# A minibinder for the flagellar rod protein FlgB

The target is the flagellar basal body rod protein FlgB from unclassified Gammaproteobacteria.

Target sequence: MDSIIGNVTSTLISKALDVVSLEHKAIANNIANVDTQNYRAVHVDFDTVFSSISDVVYSTDSEALSQAINSLDENNMPTVEELSAKVVLDSEMVKMTENTMRYQALIGFKKGLGALTGIAINGGRG

Starting binder: MSSISSSSISSLSIEEKQRLFLQIVIRKLKAIANNDDDEDVLERFIKRIKKVYDSIKEEKRLL

Predicted starting complex, target first:
Amino acid sequence: MDSIIGNVTSTLISKALDVVSLEHKAIANNIANVDTQNYRAVHVDFDTVFSSISDVVYSTDSEALSQAINSLDENNMPTVEELSAKVVLDSEMVKMTENTMRYQALIGFKKGLGALTGIAINGGRG
Amino acid sequence: MSSISSSSISSLSIEEKQRLFLQIVIRKLKAIANNDDDEDVLERFIKRIKKVYDSIKEEKRLL
């Protein structure tokens, strides 16, 4: 129905699901390298996906909102970043559990929003 | 920032309704990212999102 809010919402949820997938791979890699001498833990920064759009959505500048929405469509996925700290196995296990909970919550939100609005949201195939 | 609770949804412009919808979506996604997602909060967000979406849809159908 409304292509602007439908497209932005679908993009935001799809990117959030992609971040969760990347974080899962990062945690798995950290765990696999717990005994590796010079390995540094990696992570994916979830908040950077939404920070620019969040600032714009709370502003009154309609041109800035359109430009921020367009930049989301141009593949703004955050990259995996190295931390300066070594892998701590207990911490990675907690992160894995938390990341699984994020995935389940995202799927629930996607399904609930789709049922209410009819917005088709990608990322449910994986 | 702006106080959403001080205004009825029907008095907002189309642009303001669209911003409100996206603010609700982003707030929910941030709550999920922080593992701060409560079932009662989810139900309220879904009801607010539906109300805003229906208002946008109705206004655009009349134009």

All structures and outcomes were computed, not measured in experiments.

## Helix 2 and its neighbours

The first design changed binder residues R to E at position 19, A to D at position 33 and D to F at position 37. The bottom line was poorer predicted binding. R19 had hydrogen-bonded to the backbone of target V56 and S59 and rested against T60 and L65, whereas E19 only grazed target V57 and Y58. D33 kept alanine's contacts and F37 gained packing, so the lost arginine was a plausible cause.

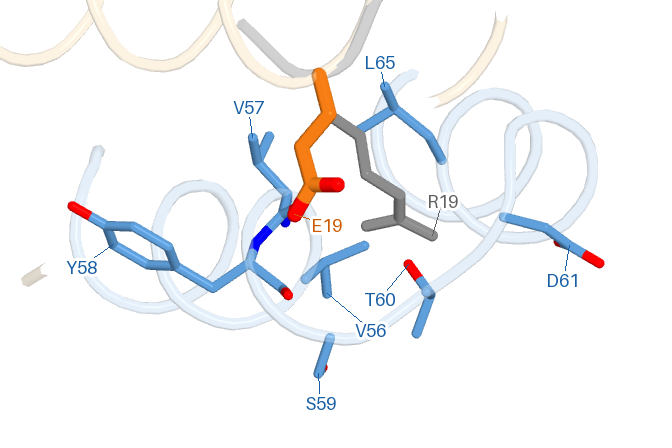
R to E at position 19 near target V56, S59 and T60, with the old side chain gray, the new one orange and target residues blue. In every panel, a dashed line is a polar contact in that particular model; the description keeps to bonds found in a majority of the models.

Design 2 returned to the start, with Q to E at position 18 and K to Y at position 28. With these edits, the model suggested, binding would probably improve, and both were carried forward. The two positions still touched target I5 and F109, respectively. An aromatic ring may suit that phenylalanine better than lysine does, but neither edit was tested alone.

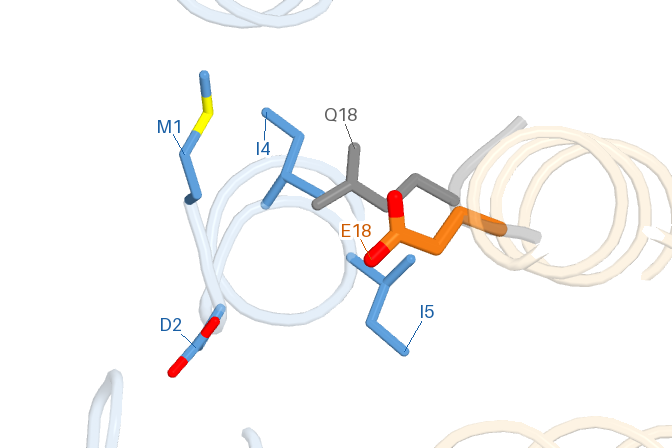
Q to E at position 18, near target D2 and I5.

Design 3 shortened two side chains, E to D at position 18 and L to V at position 29. Per the model, this probably impaired recognition relative to design 2. D18 still met target I5, while V29 traded target L12 for L106. Leucine's longer reach may fit this hydrophobic patch better.

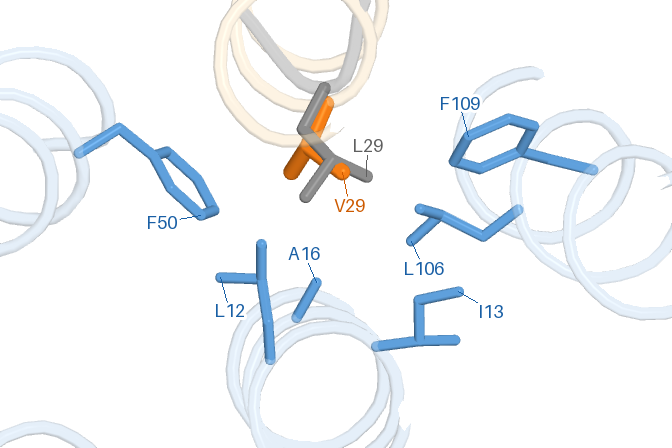
L to V at position 29, among target L12, F50, L106 and F109.

Design 4 combined E to Q at position 18, I to T at position 32 and N to D at position 35. The predicted verdict was a loss. Although Q18 gained a hydrogen bond to target D2, T32 gave up packing against target R102 and L106, and D35 had no steady partner. Threonine may have been too polar for its surroundings.

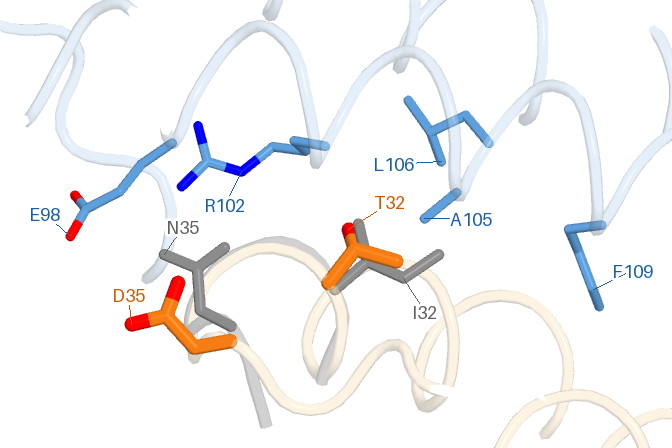
I to T at position 32 and N to D at position 35, near target R102, A105 and L106.

The fifth design, with Y to K at position 28 and Y to N at position 53, showed reduced binding in the prediction. K28 still touched target F109. On helix 3, N53 stayed against target T117 but lost tyrosine's hydrogen bond to that residue's backbone and its contact with target I5. The salt bridge from binder K60 to target D2 also disappeared.

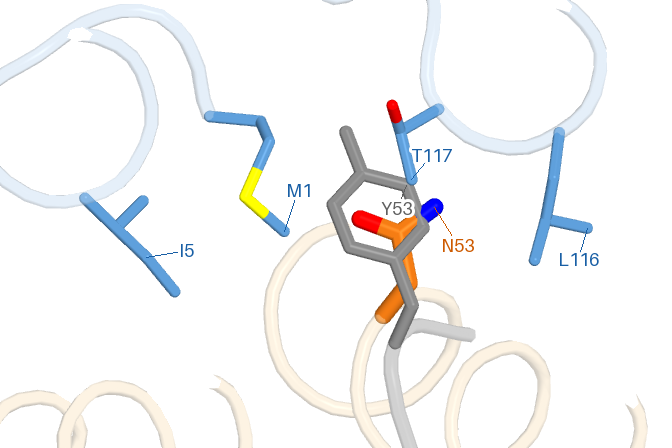
Y to N at position 53, near target I5 and T117.

Design 6 made E to A at position 18, Y to L at position 28 and N to D at position 35. Predicted binding went down. A18 and L28 kept their partners, and A18 added target M1. D35 formed a salt bridge with target R102 but lay close to target E98, where repulsion may have offset the attraction.

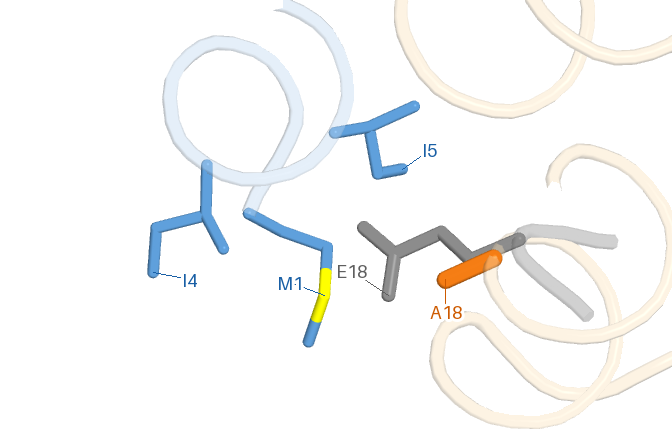
E to A at position 18, beside target M1 and I5.

## The end of helix 2 and the loop

Design 7 paired V to P at position 25 with I to V at position 32. The net result was poorer predicted binding. P25 kept valine's contacts, but proline lacks the amide hydrogen a helix uses and may have distorted helix 2. V32 lost target A105 and L106 while gaining F46 and a backbone hydrogen bond to R102, and binder L29 lost target F109.

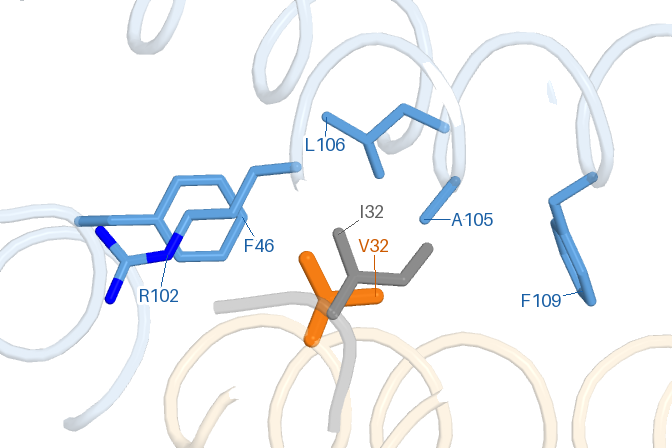
I to V at position 32, near target F46, R102, A105 and L106.

Design 8 introduced I to S at position 32 and A to I at position 33. With this pair, binding would be expected to suffer. I33 added packing against target F50 and R102, but S32 only brushed target R102, A105 and L106. Extra bulk next door apparently could not replace a nonpolar side chain at position 32.

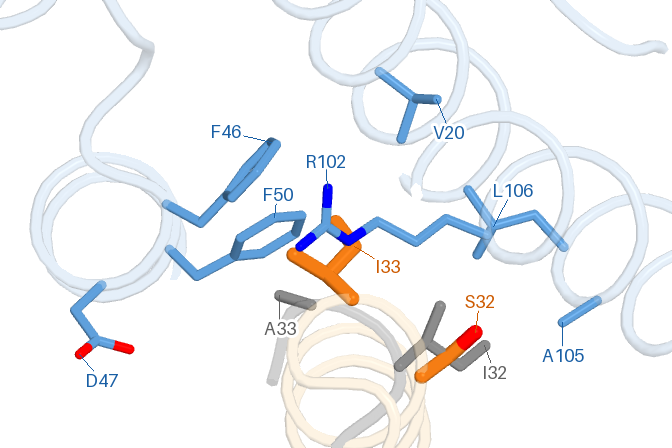
I to S at position 32 and A to I at position 33, near target F46, F50 and R102.

Design 9 changed N to R at position 34 and N to G at position 35. Per the model, recognition was probably enhanced, and this became the best design so far. Neither new residue had a steady target contact. However, the backbone of binder I32 gained a hydrogen bond to target R102, and binder D37 and L42 reached target M101 and G108, respectively. Glycine's flexibility may have let the loop settle differently.

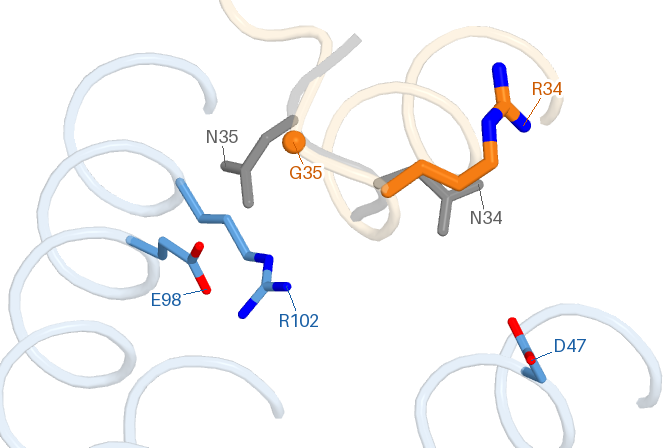
N to R at position 34 and N to G at position 35, with target D47, E98 and R102.

## The face of helix 2 and the chain ends

Design 10 carried R to T at position 19, V to A at position 25 and K to L at position 30. The computed verdict was a large loss against design 9. T19 found the backbone of target S62, but A25 surrendered packing against target T9 and F109, and L30 shifted from target F50 to S54. Binder I26 also lost target L12 and S54, suggesting a loosened central interface.

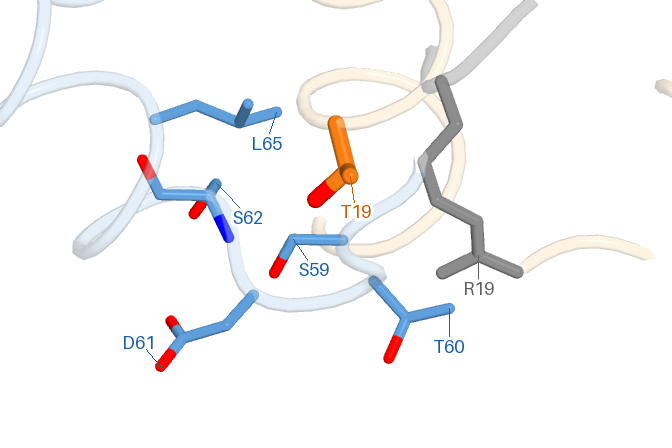
R to T at position 19, near target T60 and S62.

The eleventh design, with I to L at position 26 and L to N at position 29, showed greatly reduced predicted binding. The original pair had covered target L12, F50, I53, S54, V57 and F109. The edited binder could not be placed reliably, so its contacts were unknown. Burying a polar asparagine in this greasy patch would probably be costly.

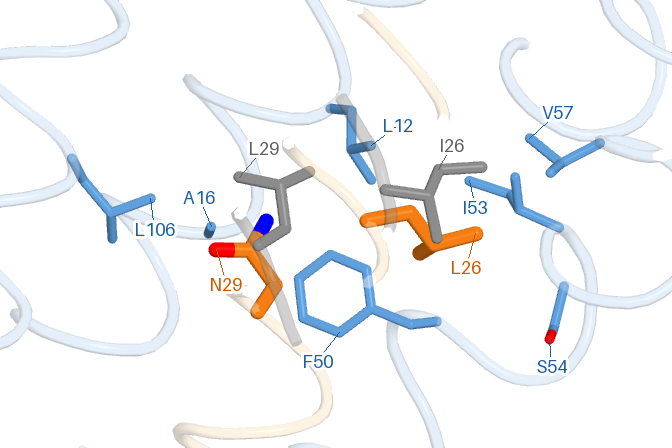
I to L at position 26 and L to N at position 29, with target L12, F50 and I53.

Design 12 made M to D at position 1, I to V at position 32 and L to Q at position 63. Predicted binding went up, and all three edits were kept. Neither chain end had a steady target contact, and V32 retained all of isoleucine's partners. Binder R19 gained a hydrogen bond to the backbone of target V57, but the contacts did not reveal which edit helped. Valine's acceptance here pointed toward proline as the trouble in design 7.

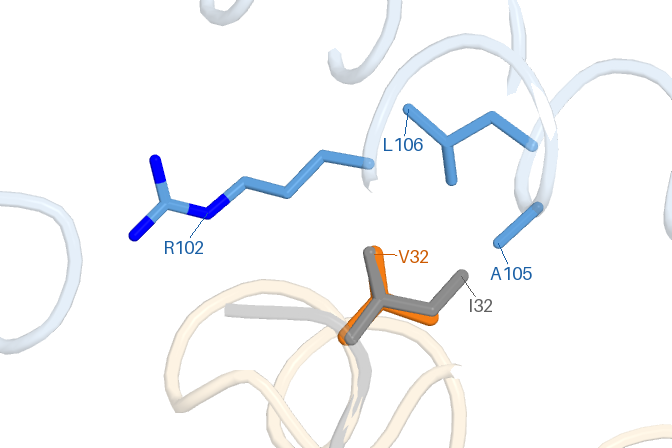
I to V at position 32, beside target R102, A105 and L106.

## Helix 3 alongside helix 2

Design 13 changed A to G at position 33 and I to F at position 46. The upshot was poorer predicted binding than for design 12, the best design so far. G33 kept its backbone hydrogen bond but lost target F46 and F50. Binder F46 met the same partners as isoleucine, target F109, G112 and L113, while binder D37 and L42 lost target M101 and G108.

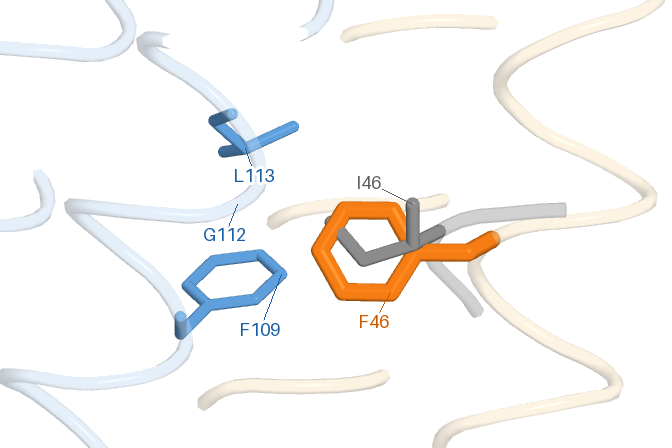
I to F at position 46, against target F109, G112 and L113.

Design 14 joined I to F at position 46 with K to E at position 57. With these edits, modelled binding would probably be severely compromised. Position 57 had no steady contact in either form. Binder D37 again lost target M101, and L42 lost both target G108 and F109, so the larger ring may have displaced neighbouring parts of the binder.

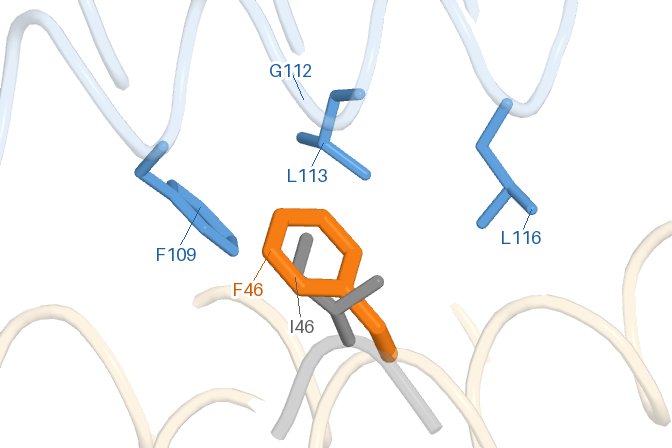
I to F at position 46, with target F109, G112, L113 and L116.

Design 15 made E to T at position 18 and K to I at position 50. Per the model, recognition was probably much impaired. The new residues still touched target I5 and L116, respectively, so their own contacts did not explain the drop. Elsewhere, binder D37, L42 and I46 lost target M101, G108 and L113.

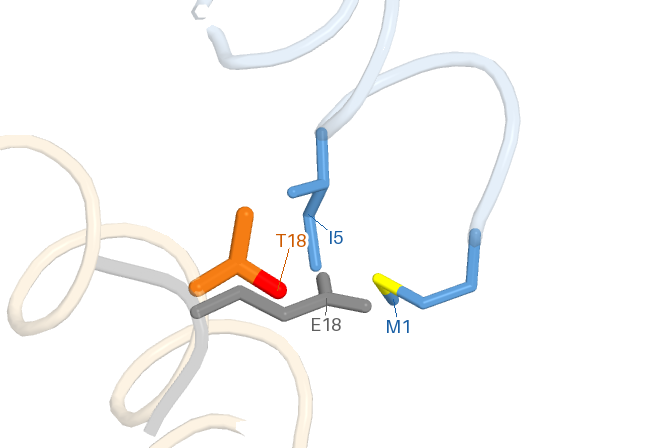
E to T at position 18, near target M1 and I5.

Design 16 combined R to T at position 19 with I to F at position 46. The predicted verdict was a large loss. T19 lay against target V57 and T60 but lacked arginine's hydrogen bonds to the backbone of target V57, Y58 and S59. Contacts with target M101 and G108 vanished, as in every design with phenylalanine at position 46.

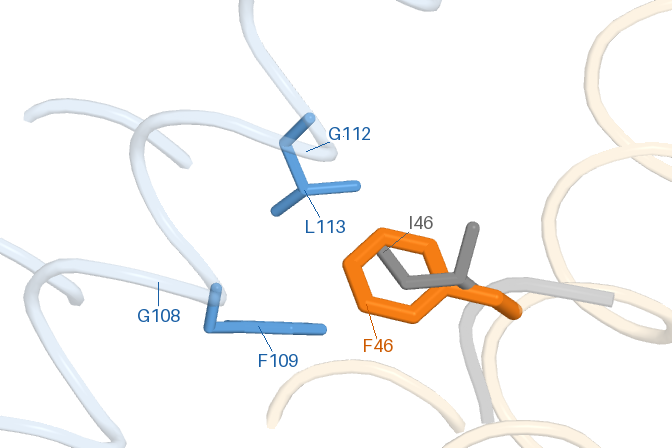
I to F at position 46, near target G108, F109 and L113.

Design 17 changed Y to Q at position 28, K to V at position 30 and K to F at position 50. This variant showed sharply reduced binding in the prediction. The old residues had rested on target F109, F50 and L116, respectively. No trustworthy arrangement of the new complex emerged, leaving the cause unresolved.

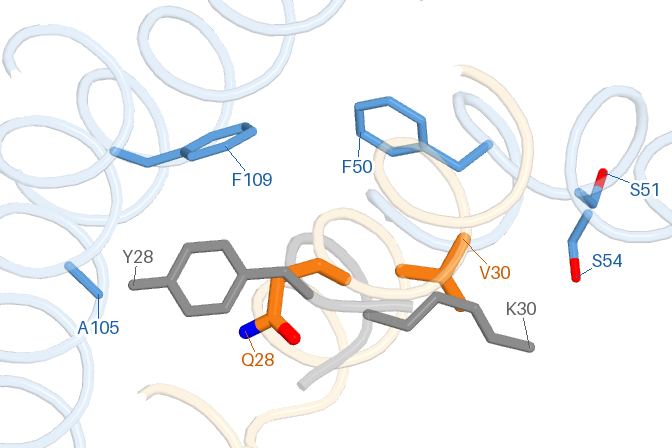
Y to Q at position 28 and K to V at position 30, with target F50 and F109.

## The whole interface

Design 12 was the best overall, combining its own edits with those of designs 2 and 9. Its interface was modelled confidently, and its predicted binding was far better than the start's.

Final binder: DSSISSSSISSLSIEEKERLFLQIVIRYLKAVARGDDDEDVLERFIKRIKKVYDSIKEEKRLQ

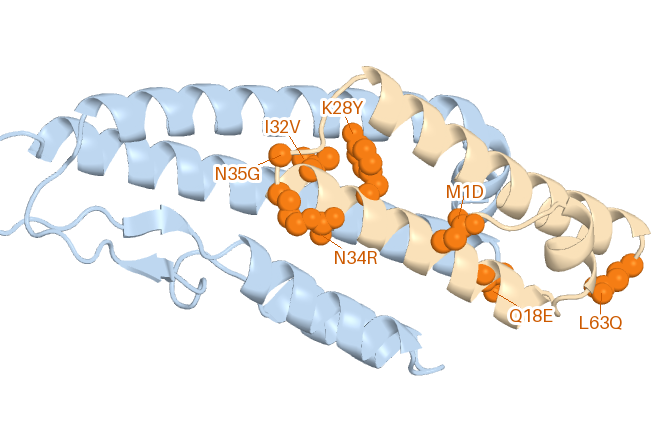
The final complex, with the target pale blue, the binder pale orange and side chains that differ from the start as orange spheres.

The predictions favored a nonpolar face on helix 2: V25, I26 and L29 against the patch containing target L12, F50 and F109, with valine or isoleucine at position 32 and alanine at 33. On helix 3, they favored I46 and I49 against target F109 and L113, K50 against target L116, and a large Y53 beside target T117. At the edges, binder R19 supplied hydrogen bonds to the target backbone and K60 paired with target D2. E18 with Y28, and R34 with G35, were favored as pairs.

Because edits always came in groups, preferences at single positions remained inferences. Within that limit, the predictions argued against small or polar replacements in the hydrophobic face, proline within helix 2, aspartate at position 35, phenylalanine at position 46, and giving up R19, Y28, K50 or Y53.